Client: What is the starting design, and how does it sit on its target?

Consultant: It is a 76-residue helical minibinder against a bacterial HicB family protein. All structures and outcomes here are computed predictions, not measurements.

Client: The target reads: MAKRAKKYTATVERDEAGWWVATVHGIVGVHTQGRTLEQVRERVREALAAARPGAILGEVVIKPQDLGALLRKVQAARQRAKKQDAEAQKLLRLAARELKAKGVGRRDAGELLGVSFQRVQQLVDE

The starting binder reads: MTEEELEKEKERLTSLQKRMWEGAKEGFRIEYREGSAPAEEMIEAYLERMKIIWPEVQGPLIPLLKKELEEIVEEE

Structure prediction before any mutation:
């Protein structure tokens, strides 16, 4: 019988001396550090395994606290755009299918939706 | 190194590293309260884990961390 491995998340912050410092959430006292993001990701996995054998490292969130406000704005804007793009793709799929059901040809549907007629076909087929 | 020199080295830790230090102590306290092994064995095992989790703590800070874990046992 397969066992459910507990998944833990971590956050990574940069300190004033240039270390990337990781904190594992849900377990008191599991921290590590590294000089690069790659190193700290590796060490977080090792630290979690030492504290909770069998646990799985899930999402590792990099906090840009020391990288300046502009980088935080870029990250936040990119996340908002990603969510808005996912919603737009959902709506485009729905609209392409409705236009096909009403007998609108692919080229006309593409003009109405602002995408290529090849993209209309992809949207209908998904 | 003297205890004063070790305390000065601890004071040189960054703000996030000091959080790591205090987190290690609190993690030990929780395990000690929940465990039944002899305190000396629990401290030694925890120090070995810390050397893996936070390799840069090795060297002069290990004796100080050991002392602080022993103080936790006395408090409990």
């Amino acid at each position: 019988m397969a066992k459910r491995a507990k998944k833990y998340t971590a956050t990574v912050e940069r300190d004033e001396a240039g270390w990337w410092v990781a904190t594992v959430h849900g377990i008191v006292g599991v921290h590590t550090q590294g000089r690069t993001l790659e190193q700290v990701r590796e060490r977080v996995r090792e630290a979690l395994a030492a504290a909770r054998p069998g646990a799985i490292l899930g999402e590792v969130v990099i906090k840009p606290q020391d990288l300046g406000a502009l980088l935080r704005k870029v990250q936040a804007a990119r996340q908002r755009a990603k969510k808005q793009d996912a919603e737009a793709q959902k709506l485009l799929r729905l609209a392409a299918r409705e236009l096909k059901a009403k007998g609108v040809g692919r080229r006309d549907a593409g003009e109405l939706l602002g995408v290529s007629f090849q993209r209309v076909q992809q949207l209908v087929d998904e | 190194m003297t205890e004063e020199e070790l305390e000065k080295e601890k004071e040189r830790l960054t703000s996030l590293q000091k959080r790591m230090w205090e987190g290690a102590k609190e993690g030990f306290r929780i395990e000690y309260r929940e465990g039944s092994a002899p305190a000396e064995e629990m401290i030694e095992a925890y120090l070995e884990r810390m050397k893996i989790i936070w390799p840069e703590v090795q060297g002069p800070l290990i004796p100080l961390l050991k002392k602080e874990l022993e103080e936790i046992v006395e408090e409990e």

Consultant: Binder helix 2 lies against the target's strands, with L16 and M20 packing around target V21. Binder helix 3 reaches the helix bearing target A47 and A50, and the following loop meets target W19, Q33 and R43.

Client: The first candidate edits the binder with R12→K, in helix 1. What happens?

Consultant: R12 has no lasting target contact. Predicted affinity is essentially unchanged. Lysine keeps the charge and also stays clear of the target. The starting design stands.

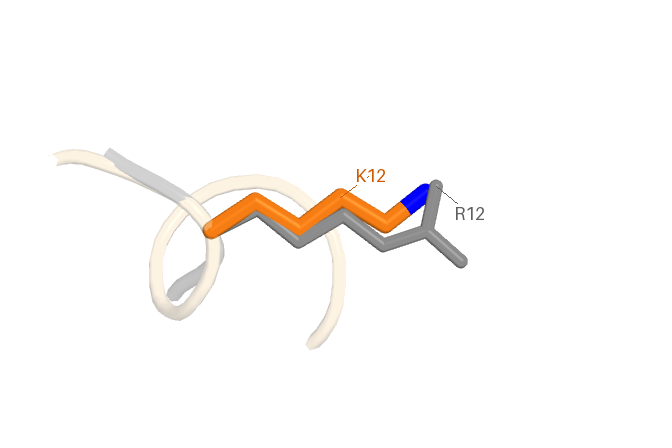
Binder edit R12→K, with the old side chain gray and the new one orange; target residues, blue in close-ups, are too distant to appear here. In every panel, a dashed line is a polar contact in that particular model; some don't hold up in repeat predictions, and the text doesn't count them.

Client: What about A24→L, Y46→Q and E56→W together?

Consultant: A24 and Y46 graze target G29. E56 packs on target W19 and Q33, hydrogen-bonds to Q33 and forms a salt bridge with target R43. The candidate is predicted to bind far worse, with no reliable placement. Crowding or lost polar contacts could contribute, but the edits cannot be separated.

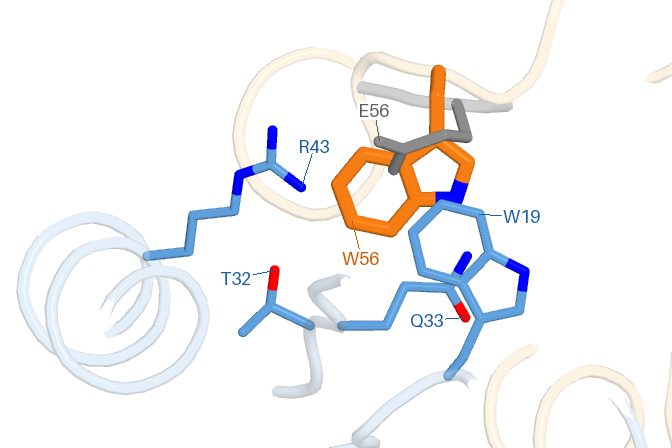
Binder edit E56→W beside target W19, T32, Q33 and R43.

Client: And Y46→N alone?

Consultant: This helix 3 tyrosine only brushes target G29. The edit is predicted to impair binding, and the pose becomes uncertain. So light a contact explains little; perhaps the ring supports the binder's own fold.

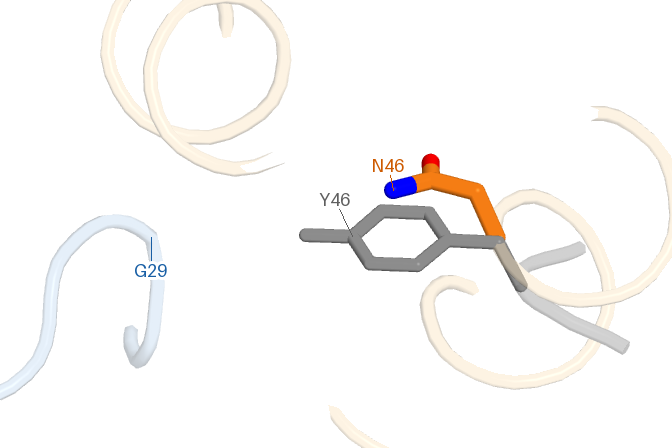
Binder edit Y46→N near target G29.

Client: How do T2→S, Q17→E and W54→M fare?

Consultant: T2 is off the interface, Q17 hydrogen-bonds to target Q33, and W54 packs against that same glutamine. Predicted affinity decreases sharply, leaving no dependable pose. Disturbed contacts with Q33, or a new negative charge near target D15, might be responsible.

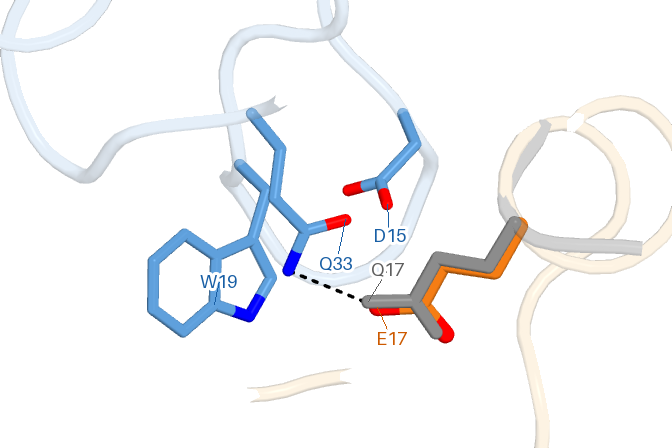
Binder edit Q17→E with target D15, W19 and Q33.

Client: What does R49→L do?

Consultant: R49, in helix 3, rests against target A50. The candidate comes out far behind in the prediction and has no settled placement. Leucine should suit an alanine neighbour, so the position may need a long or positively charged side chain.

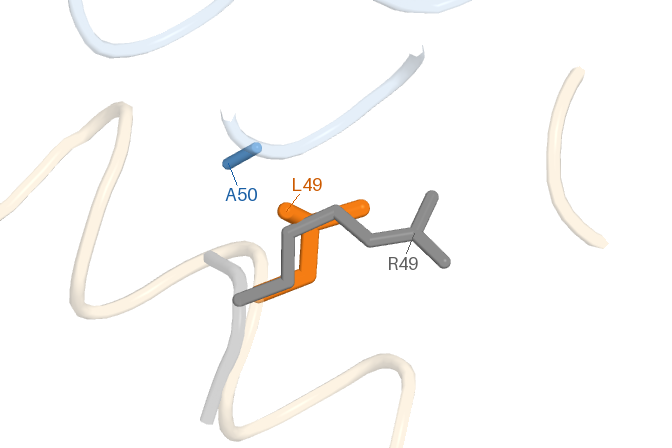
Binder edit R49→L beside target A50.

Client: And L16→N?

Consultant: L16 packs against target E13, D15 and V21. The candidate is inferior by the score, with an uncertain pose. Shorter, polar asparagine probably covers the valine less well.

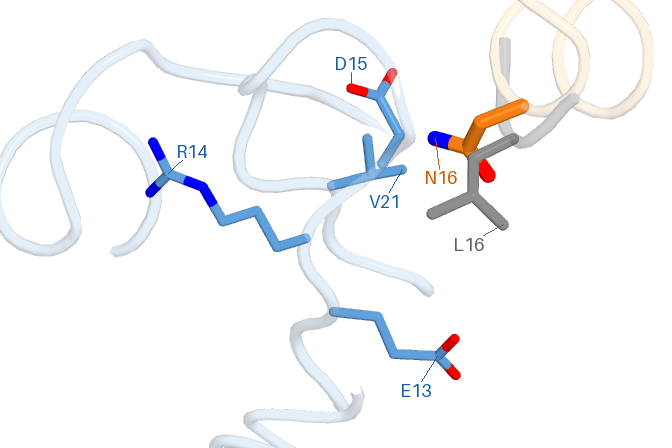
Binder edit L16→N with target E13, R14, D15 and V21.

Client: What about R19→L, farther along helix 2?

Consultant: R19 forms a salt bridge with target E13. Predicted binding stays about level. Leucine gives up the bridge and just grazes target H31, suggesting that this charge pair adds little here. The edit is not kept.

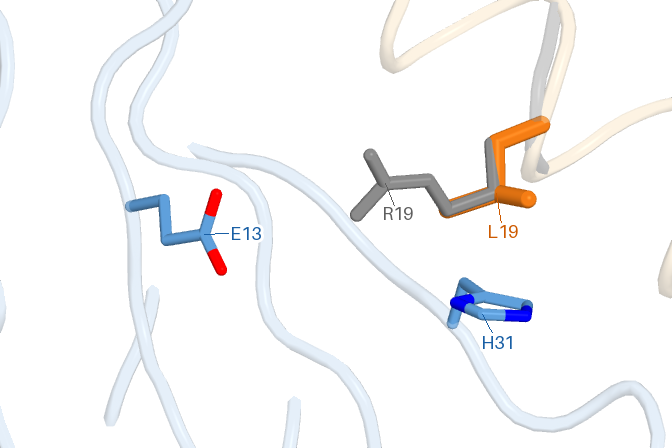
Binder edit R19→L near target E13 and H31.

Client: Suppose L16→Q and Q17→M accompany R19→L?

Consultant: These replace the leucine on target V21, the hydrogen bond to target Q33 and the bridge to target E13. The candidate is predicted to bind much worse, with no trustworthy pose. Since R19→L alone is neutral, suspicion falls on the other edits or the combination.

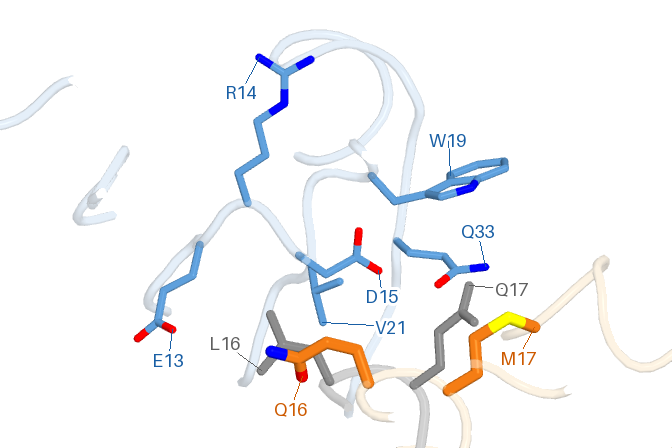
Binder edits L16→Q and Q17→M with target E13, R14, D15, W19, V21 and Q33.

Client: How about S15→K with L16→I?

Consultant: S15 hydrogen-bonds to target E16, including through backbone, while L16 covers target V21. Predicted affinity decreases and the placement is unclear. Lysine may not reproduce serine's close bonding, or isoleucine's different branching may fit poorly.

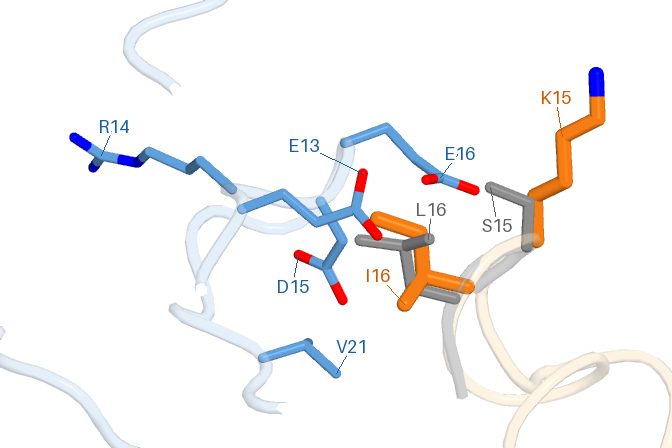
Binder edits L16→I and S15→K with target E13, R14, D15, E16 and V21.

Client: What happens with R12→K, I53→Y and Q58→M?

Consultant: Of these, only I53 engages the target, packing on A47 and making a backbone hydrogen bond to T32. The combination is predicted to improve binding and becomes the best design so far, with all three edits carried forward. Y53 keeps those contacts and adds target V30, although binder E56 loses its hydrogen bond to target Q33. K12 and M58 make no steady contact. A broader ring plausibly suits this nonpolar patch, but its effect is not isolated.

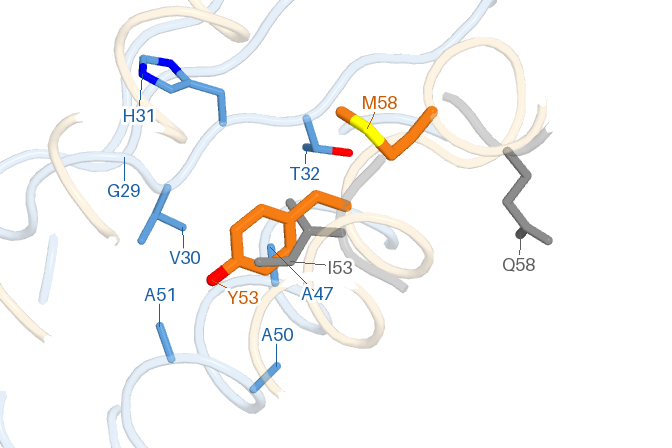
Binder edits I53→Y and Q58→M with target G29, V30, H31, T32, A47, A50 and A51.

Client: On that design, what does L16→Y do?

Consultant: L16 still lies against target E13, D15 and V21. The candidate comes out behind in the prediction. Tyrosine keeps those contacts and hydrogen-bonds to E13, while binder R19 loses its bridge there. The ring may simply fit less well than leucine.

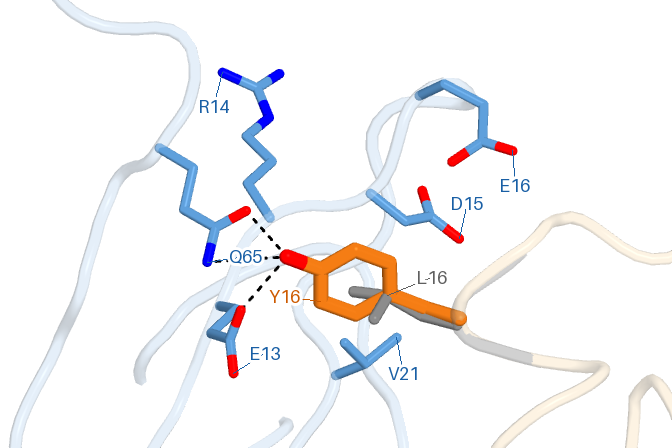
Binder edit L16→Y with target E13, R14, D15, E16, V21 and Q65.

Client: And G27→Y?

Consultant: G27, in helix 2, lightly touches target V28. The edit is predicted to impair binding severely, and no reliable pose emerges. Glycine lets a helix approach closely, so there may be no room for a ring.

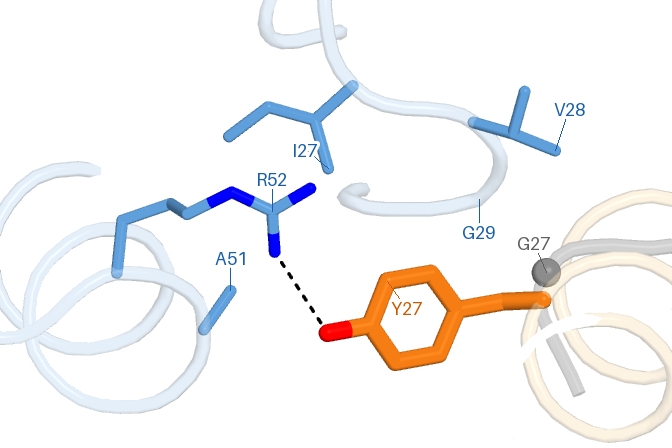
Binder edit G27→Y with target I27, V28, G29, A51 and R52.

Client: What about L16→K with G27→S?

Consultant: These replace the leucine on target E13, D15 and V21 and the glycine by target V28. The candidate is far inferior by the score. Yet K16 keeps the packing and bridges to E13 in place of binder R19, while S27 packs on V28 and hydrogen-bonds to its backbone. The contacts do not explain the drop; the cost of shielding polar groups from water might.

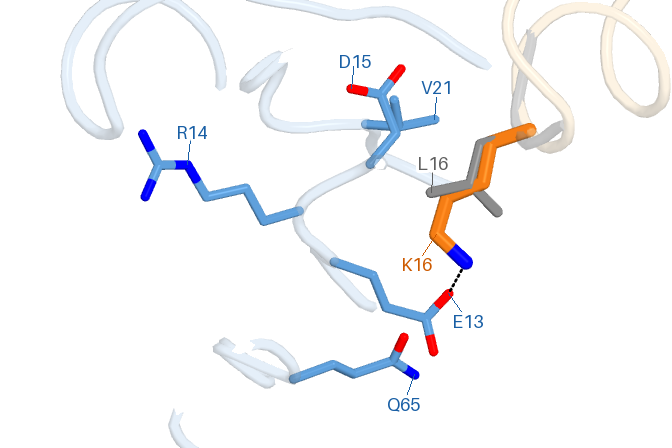
Binder edit L16→K with target E13, R14, D15, V21 and Q65.

Client: How does M42→Q fare?

Consultant: M42, in helix 3, has no lasting target contact. Predicted affinity increases, so Q42 joins the best design so far. Glutamine also stays off the target, but binder V57 now packs on target W19. The effect appears indirect, perhaps a shift in how the helices sit.

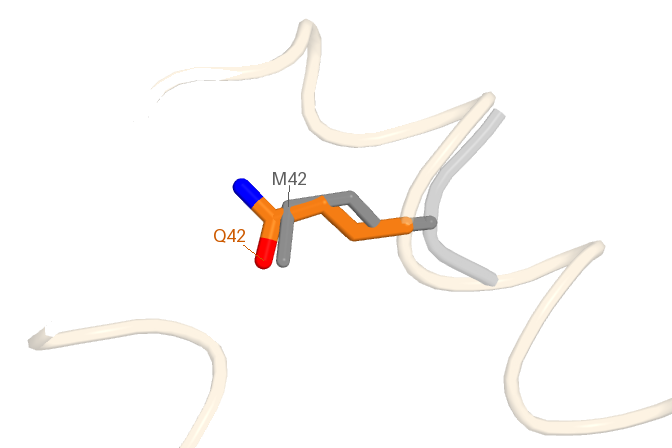
Binder edit M42→Q, with no target residue near enough to draw.

Client: And A24→V?

Consultant: A24, in helix 2, skims target G29. The candidate is predicted to bind worse than the best design so far. Valine brushes target G29 and H31, and binder W54 gains packing on H31. Despite that, valine's branched side chain may crowd this spot or suit the helix less well.

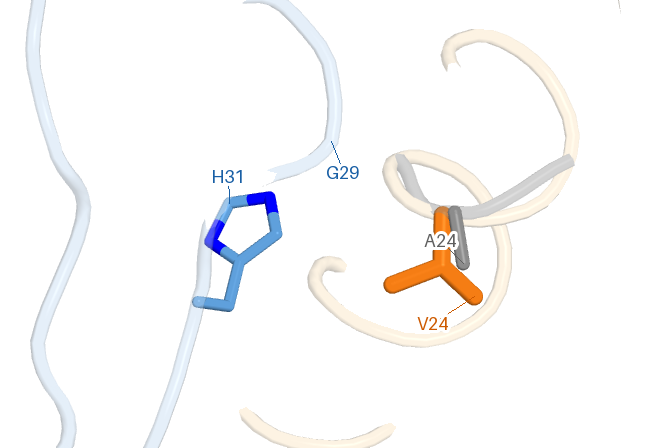
Binder edit A24→V near target G29 and H31.

Client: What about R49→K with P55→G?

Consultant: R49 packs on target A50, and loop residue P55 by now only grazes target R43. The pair comes out ahead in the prediction, and both edits enter the best design so far. K49 lightly touches target A50 and A51, and G55 still grazes R43. Binder Q17 and M20 gain packing on target Q33, and binder I52 gains a backbone hydrogen bond to R43. Binder E56 loses its R43 bridge and its packing on target W19. A more flexible loop may let the interface resettle while lysine preserves the charge, but neither edit can claim the credit.

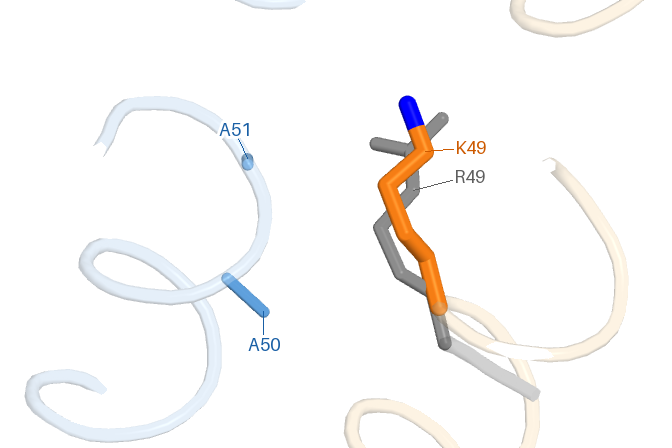
Binder edit R49→K near target A50 and A51.

Client: How do T14→A and R19→H compare?

Consultant: T14 hydrogen-bonds to target D15 and packs on it and target E16; R19 pairs with target E13. Predicted affinity decreases. A14 retains only the D15 packing, H19 just brushes target H31, and binder Q17 stops packing on target Q33. Given the earlier tolerance at position 19, threonine's lost contacts are the likelier cause, though this is unproven.

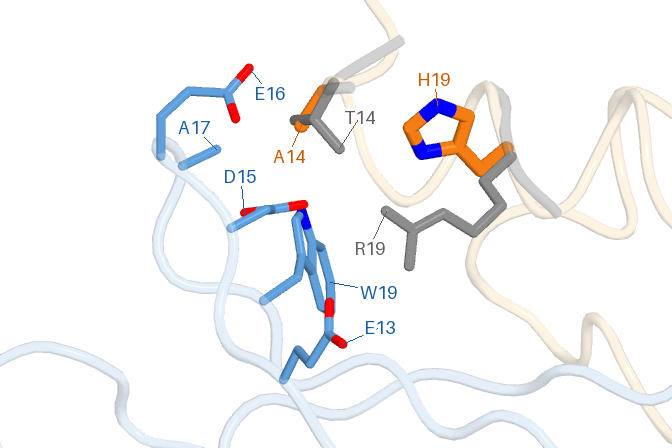
Binder edits T14→A and R19→H with target E13, D15, E16, A17 and W19.

Client: And S15→E with Y53→L?

Consultant: S15 hydrogen-bonds to target E16. Y53 now packs on target V30, A47 and A51, with backbone hydrogen bonds to target T32 and R43. The pair is predicted to impair binding. E15 keeps only the backbone bond, and L53 loses A51 and R43. Binder Q17 and M20 lose packing on target Q33, as does binder I52 on target E46. Charge repulsion from target E16 and a smaller side chain at 53 could both contribute.

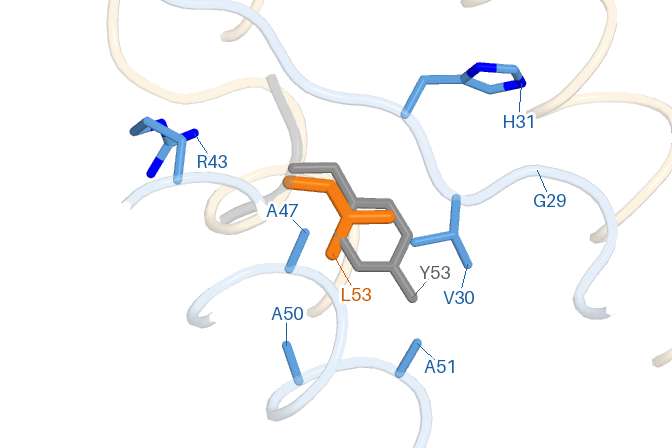
Binder edit Y53→L with target G29, V30, H31, R43, A47, A50 and A51.

Client: Which design is best overall?

Consultant: The one carrying R12→K, M42→Q, R49→K, I53→Y, P55→G and Q58→M. It is predicted to bind far better than the start, with a confidently modelled interface. Its sequence is: MTEEELEKEKEKLTSLQKRMWEGAKEGFRIEYREGSAPAEEQIEAYLEKMKIYWGEVMGPLIPLLKKELEEIVEEE

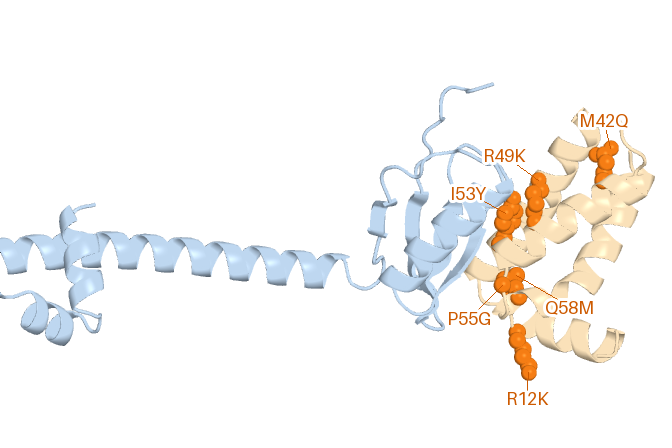
The final complex, with the target pale blue, the binder pale orange and side chains that differ from the start as orange spheres.

Client: So what does this target want from a binder?

Consultant: The predictions favor nonpolar packing edged by hydrogen bonds. On the binder, L16 and M20 cover target V21, while small hydroxyl-bearing T14 and S15 meet target D15 and E16. Q17 engages target Q33, and E26 and I30 rest on target V28. Aromatic Y53 spans target V30, A47 and A51, with I52 against the target helix and V57 on target W19.

They also favor small residues at binder positions 24 and 27, tyrosine at 46, glutamine at 42, and a long, positive side chain at 49, with lysine there paired with glycine at 55. Avoid replacing L16, since every candidate that does so falls behind in the prediction, and avoid adding bulk near target V28 and G29. An extra salt bridge or hydrogen bond does not by itself ensure better predicted binding.